The target is a bacterial addiction module toxin of the RelE/StbE family.

Target sequence: MLKPIHLRLFEKEVVKAKKRGKDIEKLKEVMKLLTLDGPLPPKNRNHKLKGDYVGYWECHIEPDWLLVYKKTETEIIFARTGSHSDLF

Starting minibinder: DKIEEYKDVAYHAYFTFLFLVDENGKNPRARREFRAIEEFAIEVYDADDLETIERLFRKRIPRFRRIARRTKNPYVARRLRRFLRRAEELLRQ

The two are predicted to dock like this:
């Protein structure tokens, strides 16, 4: 089980997602799977990021609702969440 | 700045409660209490001046204090007491 770490920007972006009417239970389910260091289902389209985000992963909670995270041996860092246009 | 400190406190409170309370299968009182924290975080997110934010904090503290006293969940009580302590510290500055 990984130790979850979350950035202040991430916590703000969760509030923004709720304001936009997103179902935060979907985010919680994906975060729980990642914290347990388990595989994500194919629908989440989990993949590595490049460029400025080298070392980070991206998955899809919904087609245009992304979760950006980084894993170490012991920790998982939840960095960003939001639409592609908000994040990139 | 002090506006961002208030906002961080509200966002963190919402976020920590998000994983303490299982909305699926929880009783209506627990759901209403969580929703109060959620609505507060949204109101603070939308505020853009110190006077409005401090008014929002002062308005909501009595309800959160009441929830902290009445809850049978020790993790909820501990998180609310932590929030209340930090909120009251900011209001005193």
């Amino acid at each position: 089980m990984l130790k979850p770490i979350h950035l202040r920007l991430f916590e703000k972006e969760v509030v923004k997602a709720k304001k936009r009417g997103k179902d935060i239970e979907k985010l919680k389910e994906v975060m729980k799977l990642l914290t347990l260091d388990g595989p994500l289902p194919p629908k989440n389209r989990n993949h590595k990021l490049k460029g400025d985000y080298v070392g980070y992963w991206e998955c899809h909670i919904e087609p245009d609702w992304l979760l950006v995270y980084k894993k170490t041996e012991t920790e998982i860092i939840f960095a960003r969440t939001g639409s592609h246009s908000d994040l990139f | 700045d002090k506006i961002e400190e208030y906002k961080d406190v509200a966002y963190h409170a919402y976020f920590t409660f998000l994983f303490l309370v299982d909305e699926n299968g929880k009783n209506p009182r627990a759901r209403r209490e969580f929703r109060a924290i959620e609505e507060f975080a949204i109101e603070v997110y939308d505020a853009d001046d110190l006077e409005t934010i401090e008014r929002l904090f002062r308005k909501r503290i009595p309800r959160f204090r009441r929830i902290a006293r009445r809850t049978k969940n020790p993790y909820v009580a501990r998180r609310l007491r932590r929030f209340l302590r930090r909120a009251e510290e900011l209001l005193r500055q």

All structures and binding outcomes here are computational predictions, and none comes from an assay.

## Mutant 1: F19N

Against the target, F19N is predicted to bind far less strongly than the template, meaning the best design so far, here the starting one. F19, on the binder's first helix, rests against target K28 and M31. With asparagine there, no reliable binding pose emerges. A short polar amide probably cannot cover a methionine and the greasy stem of a lysine.

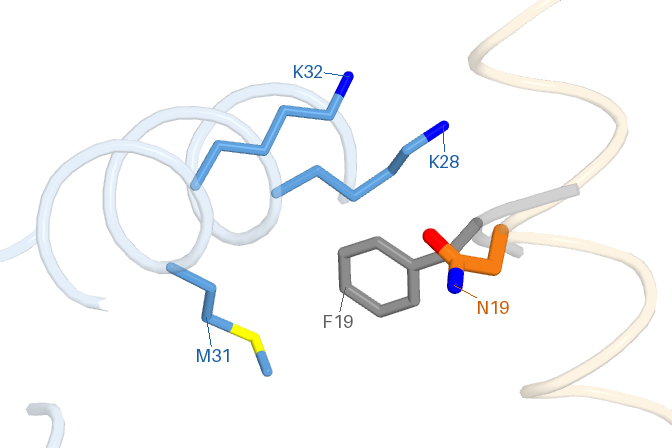
F19N laid onto the earlier pose near target K28, M31 and K32, with the old side chain gray, the new one orange and target residues blue. Here and below, any dashes link polar atoms that lie close in one sampled model; some don't hold up in repeat predictions, and the text doesn't count them.

## Mutant 2: Y14F+E38Q

Y14F+E38Q shows much poorer predicted binding. In the template, Y14 on helix 1 leans on target V15, and E38 on helix 2 forms a salt bridge with target K18. The mutant cannot be placed with confidence. Losing the charge pair is a plausible cause, but the missing tyrosine hydroxyl could matter too.

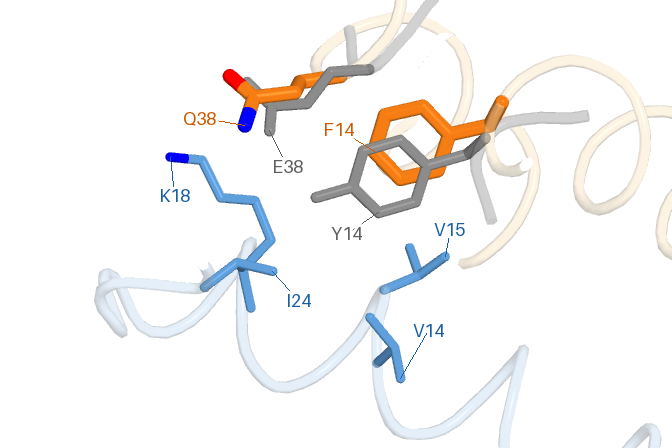
Y14F+E38Q laid onto the earlier pose, with target V14, V15, K18 and I24.

## Mutant 3: F15Y+L18P

With F15Y+L18P, predicted binding drops. Binder F15 sits among target H6, F10, E11, V14 and M31, while L18 touches target I24 and K28, with a backbone hydrogen bond to the latter. The mutant docks differently: Y15 meets target Y53, Y56 and R80, and P18 makes no lasting contact. Proline likely distorts helix 1, though the added hydroxyl may share the blame.

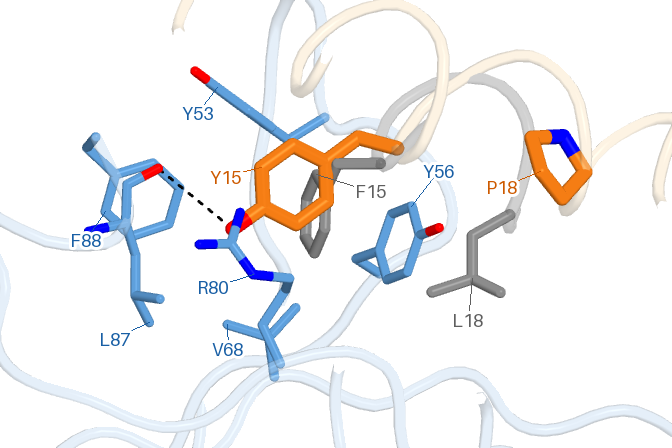
F15Y+L18P, with the old binder laid onto the new pose near target Y53, Y56, R80 and their neighbors.

## Mutant 4: F15N

The short version for F15N: much worse predicted binding. The binder again leaves its site, and N15 hydrogen-bonds to target Y53, R80 and the backbone of L87. The partly hydrophobic patch that held the phenylalanine seems a poor home for an amide.

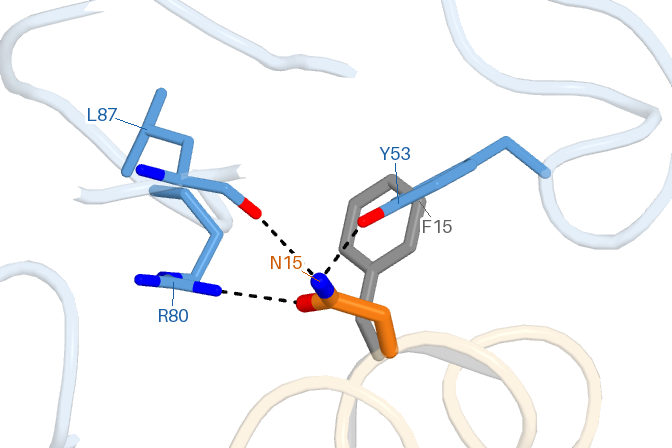
F15N, with the old binder laid onto the new pose beside target Y53, R80 and L87.

## Mutant 5: Y45D

Y45D in the binder leaves predicted binding about as it is. Y45, on helix 2, lies across target K12, V15, K16 and K19. Aspartate keeps the target V15 contact and forms a salt bridge with K19, while binder D46 stops packing against that lysine. The new charge pair may roughly repay the lost surface. The template keeps its tyrosine.

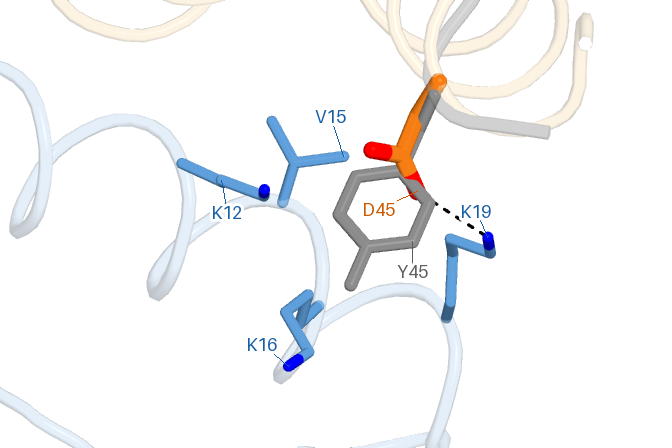
Y45D with target K12, V15, K16 and K19.

## Mutant 6: Y45R

Y45R loses a great deal of predicted affinity. The tyrosine's contacts give way to no dependable pose at all. Since both tyrosine and aspartate are tolerated here, the likely problem is a positive charge facing target K12, K16 and K19.

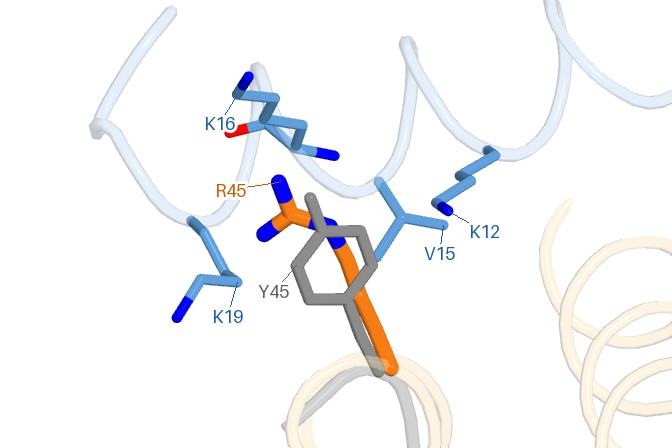
Y45R laid onto the earlier pose, with target K12, V15, K16 and K19.

## Mutant 7: I42Y

When modelled with the target, I42Y is predicted to bind far less strongly than the template. I42, on helix 2, nestles against target K19, whereas the tyrosine version finds no convincing placement. The ring may simply be too large for the space.

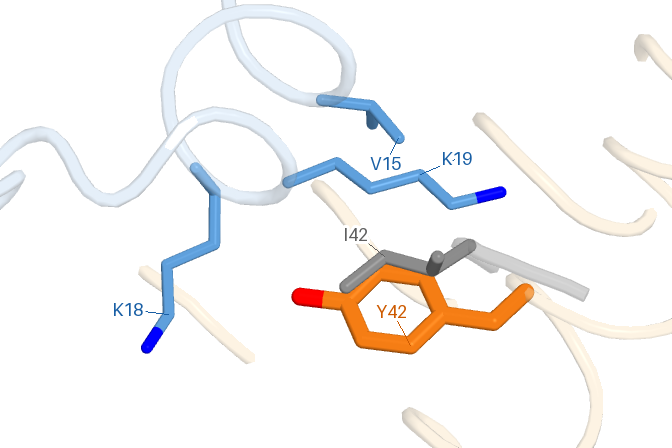
I42Y with target V15, K18 and K19.

## Mutant 8: N27D+R79E

N27D+R79E shows better predicted binding and becomes the template. Neither position, 27 in a loop or 79 on helix 4, steadily touches the target before or after. Binder F15 even loses target M31, and binder V21 loses its backbone hydrogen bond to target K28, so contacts don't explain the gain. Both mutations make the binder more negative, which may suit this lysine-rich face.

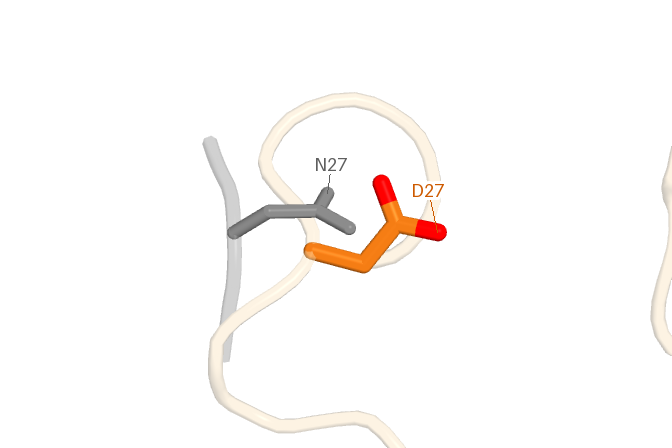
N27D, with no target residue close enough to be drawn.

## Mutant 9: A41R

Given A41R, computed binding drops sharply. A41, on helix 2, just grazes target V15. The arginine mutant adopts another pose, where R41 only brushes target P4. A long cationic side chain probably fits badly in a close gap with target lysines nearby.

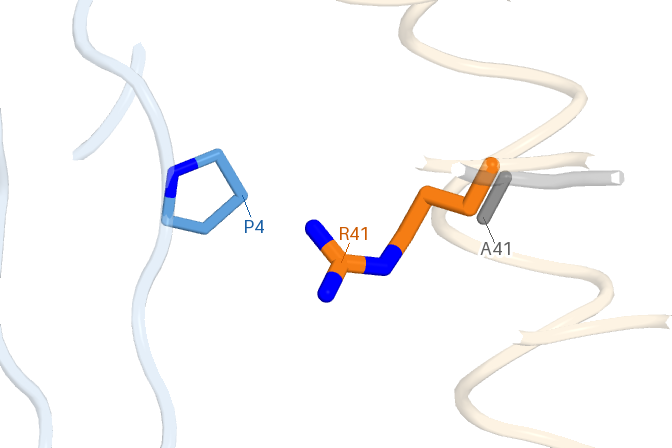
A41R, with the old binder laid onto the new pose near target P4.

## Mutant 10: F15V

In short, F15V is predicted to bind better, and it joins the template. The valine keeps the phenylalanine's contacts with target H6, E11 and V14 but gives up F10, and binder F19 now reaches target H6. A smaller side chain may let helix 1 settle more comfortably. Size cannot be everything, given F15N, so a compact, β-branched shape may be what suits this spot.

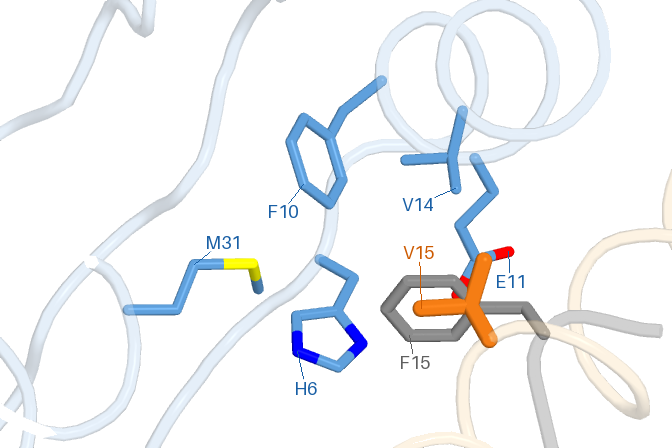
F15V with target H6, F10, E11, V14 and M31.

## Mutant 11: E4H+I42Y+D46W

Putting E4H+I42Y+D46W into the binder greatly weakens predicted binding. In the template, E4 has no stable target contact, I42 touches target K19, and D46 forms a salt bridge with that lysine. The mutant yields no trustworthy pose. I42Y was very damaging alone and could account for this, so the cost of removing the two acids is unknown.

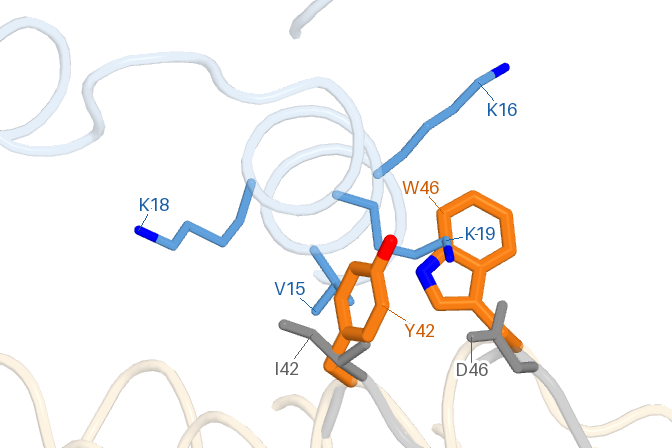
I42Y and D46W laid onto the earlier pose, with target V15, K16, K18 and K19.

## Mutant 12: F19M+I42V+Y45D

F19M+I42V+Y45D roughly keeps its predicted affinity. Binder F19 touches target H6, K28, M31 and K32, of which methionine retains only M31. V42 still meets target K19, and D45 again trades broad aromatic contact for a salt bridge to K19. The set is tolerated, though gains and losses could be cancelling. The template is unchanged.

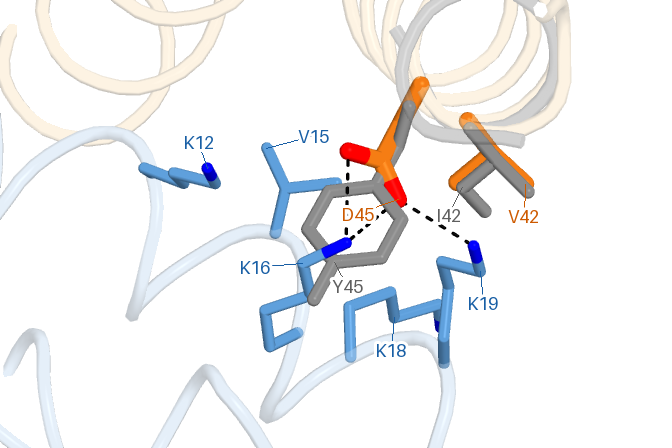
Y45D and I42V with target K12, V15, K16, K18 and K19.

## Mutant 13: Y11F+V15T+F19M

Against the target, Y11F+V15T+F19M is expected to bind about as strongly as the template. On helix 1, F11 keeps the tyrosine's contacts with target E11, K12 and V15, suggesting the ring does the work. Binder T15, shaped like valine, still touches target V14 and adds hydrogen bonds to H6 and E11, so some polarity seems acceptable there. M19 covers target K28, M31 and K32, and binder V21 regains its backbone bond to K28. With no net gain, the set is not kept.

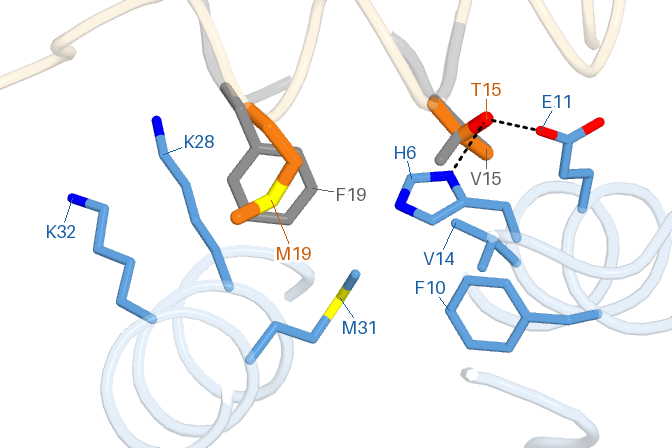
V15T and F19M with target H6, F10, E11, V14, K28, M31 and K32.

## Mutant 14: V15L+L18A+F19Q

V15L+L18A+F19Q shows far poorer predicted binding. These helix 1 positions normally cover the stretch from target H6 and V14 to I24, K28 and M31. In the mutant's altered pose, L15 meets target Y53, Y56 and A79, A18 meets target L7, and Q19 hydrogen-bonds to target K70. Shrinking 18 and making 19 polar probably strips away too much hydrophobic surface, though no single mutation can be blamed.

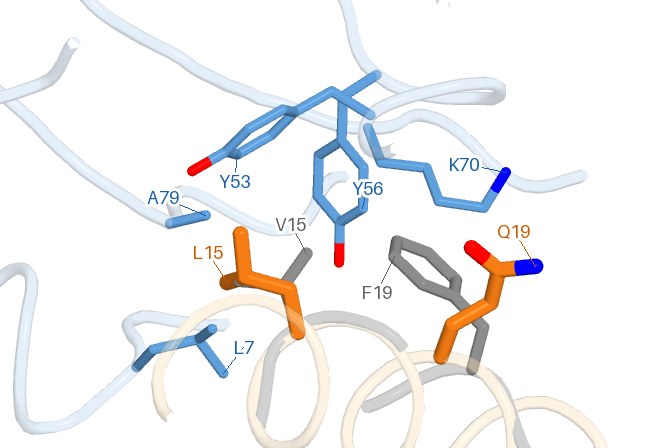
V15L and F19Q, with the old binder laid onto the new pose near target L7, Y53, Y56, K70 and A79.

## Mutant 15: F19M+D22P+F40M

With F19M+D22P+F40M, predicted binding rises, and all three enter the template. M19 keeps target K28, M31 and K32 but loses H6. In the loop, D22 had no regular contact, and P22 lightly touches target K28. Position 40, on helix 2, stays out of contact. Binder V21 recovers its backbone bond to K28, and binder R31 forms a salt bridge with target E25, although it also nears the like-charged K28. Proline may steady the loop, but no mutation is isolated, and earlier sets containing F19M only broke even.

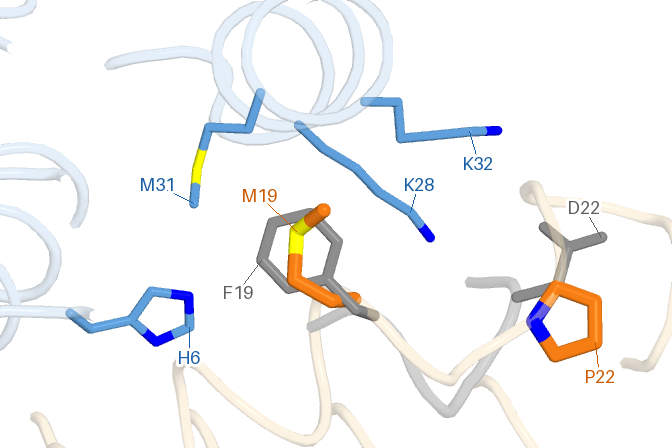
F19M and D22P with target H6, K28, M31 and K32.

## Mutant 16: H12K+P22K

The upshot for H12K+P22K: binding is expected to be much worse. H12, on helix 1, rests against target E11 and hydrogen-bonds to it, while P22 skims target K28. No credible pose remains with the lysines. Losing the histidine's fit or adding positive charge near target R8 and K28 could each explain it.

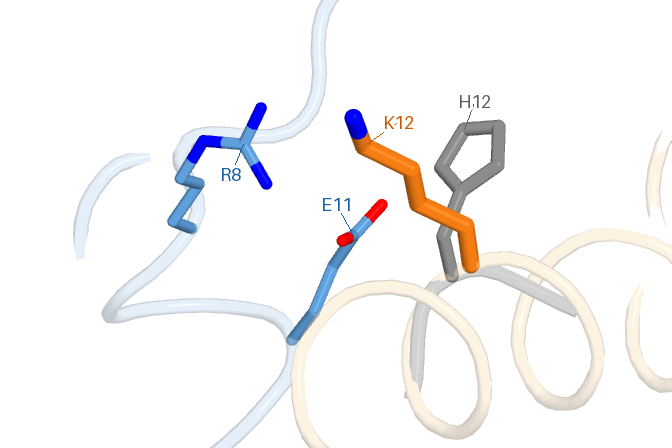
H12K laid onto the earlier pose, with target R8 and E11.

## What this target wants

The best design is mutant 15, which carries F15V+F19M+D22P+N27D+F40M+R79E. Its interface is modelled with confidence, and it is predicted to bind far better than the start.

Final sequence: DKIEEYKDVAYHAYVTFLMLVPENGKDPRARREFRAIEEMAIEVYDADDLETIERLFRKRIPRFRRIARRTKNPYVARELRRFLRRAEELLRQ

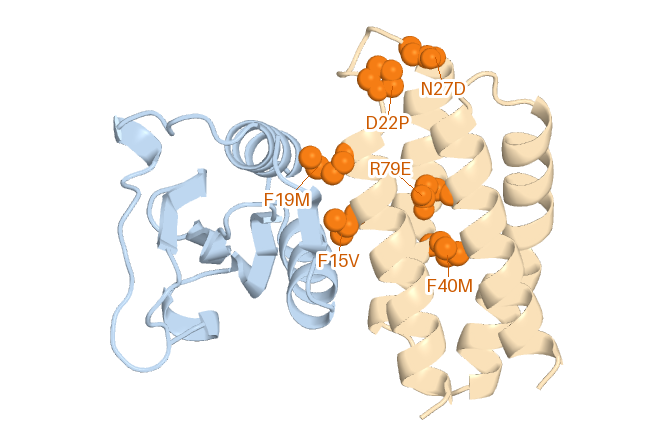
The final complex, target pale blue and binder pale orange, with side chains that differ from the start as orange spheres.

The predictions favor a mostly hydrophobic stripe along binder helix 1. That means aromatics at 11 and 14 against target V15, a compact β-branched residue at 15 against target H6, E11 and V14, leucine at 18 against target I24 and K28, and methionine or phenylalanine at 19 against target M31. Binder H12 supplies a hydrogen bond to target E11.

Around that stripe, the models favor acids facing the target's positive charges: binder D8 with R8, E23 with K32, E38 with K18 and D46 with K19. Binder R31 is an exception, pairing with target E25. On helix 2, they favor a small residue at 41, isoleucine or valine at 42, and tyrosine or aspartate at 45.

The predictions argue against asparagine at 15 or 19, tyrosine at 42, and arginine at 41 or 45. Proline at 18, loss of the acid at 38, and lysines at 12 and 22 also look risky, though each was tried only in combination.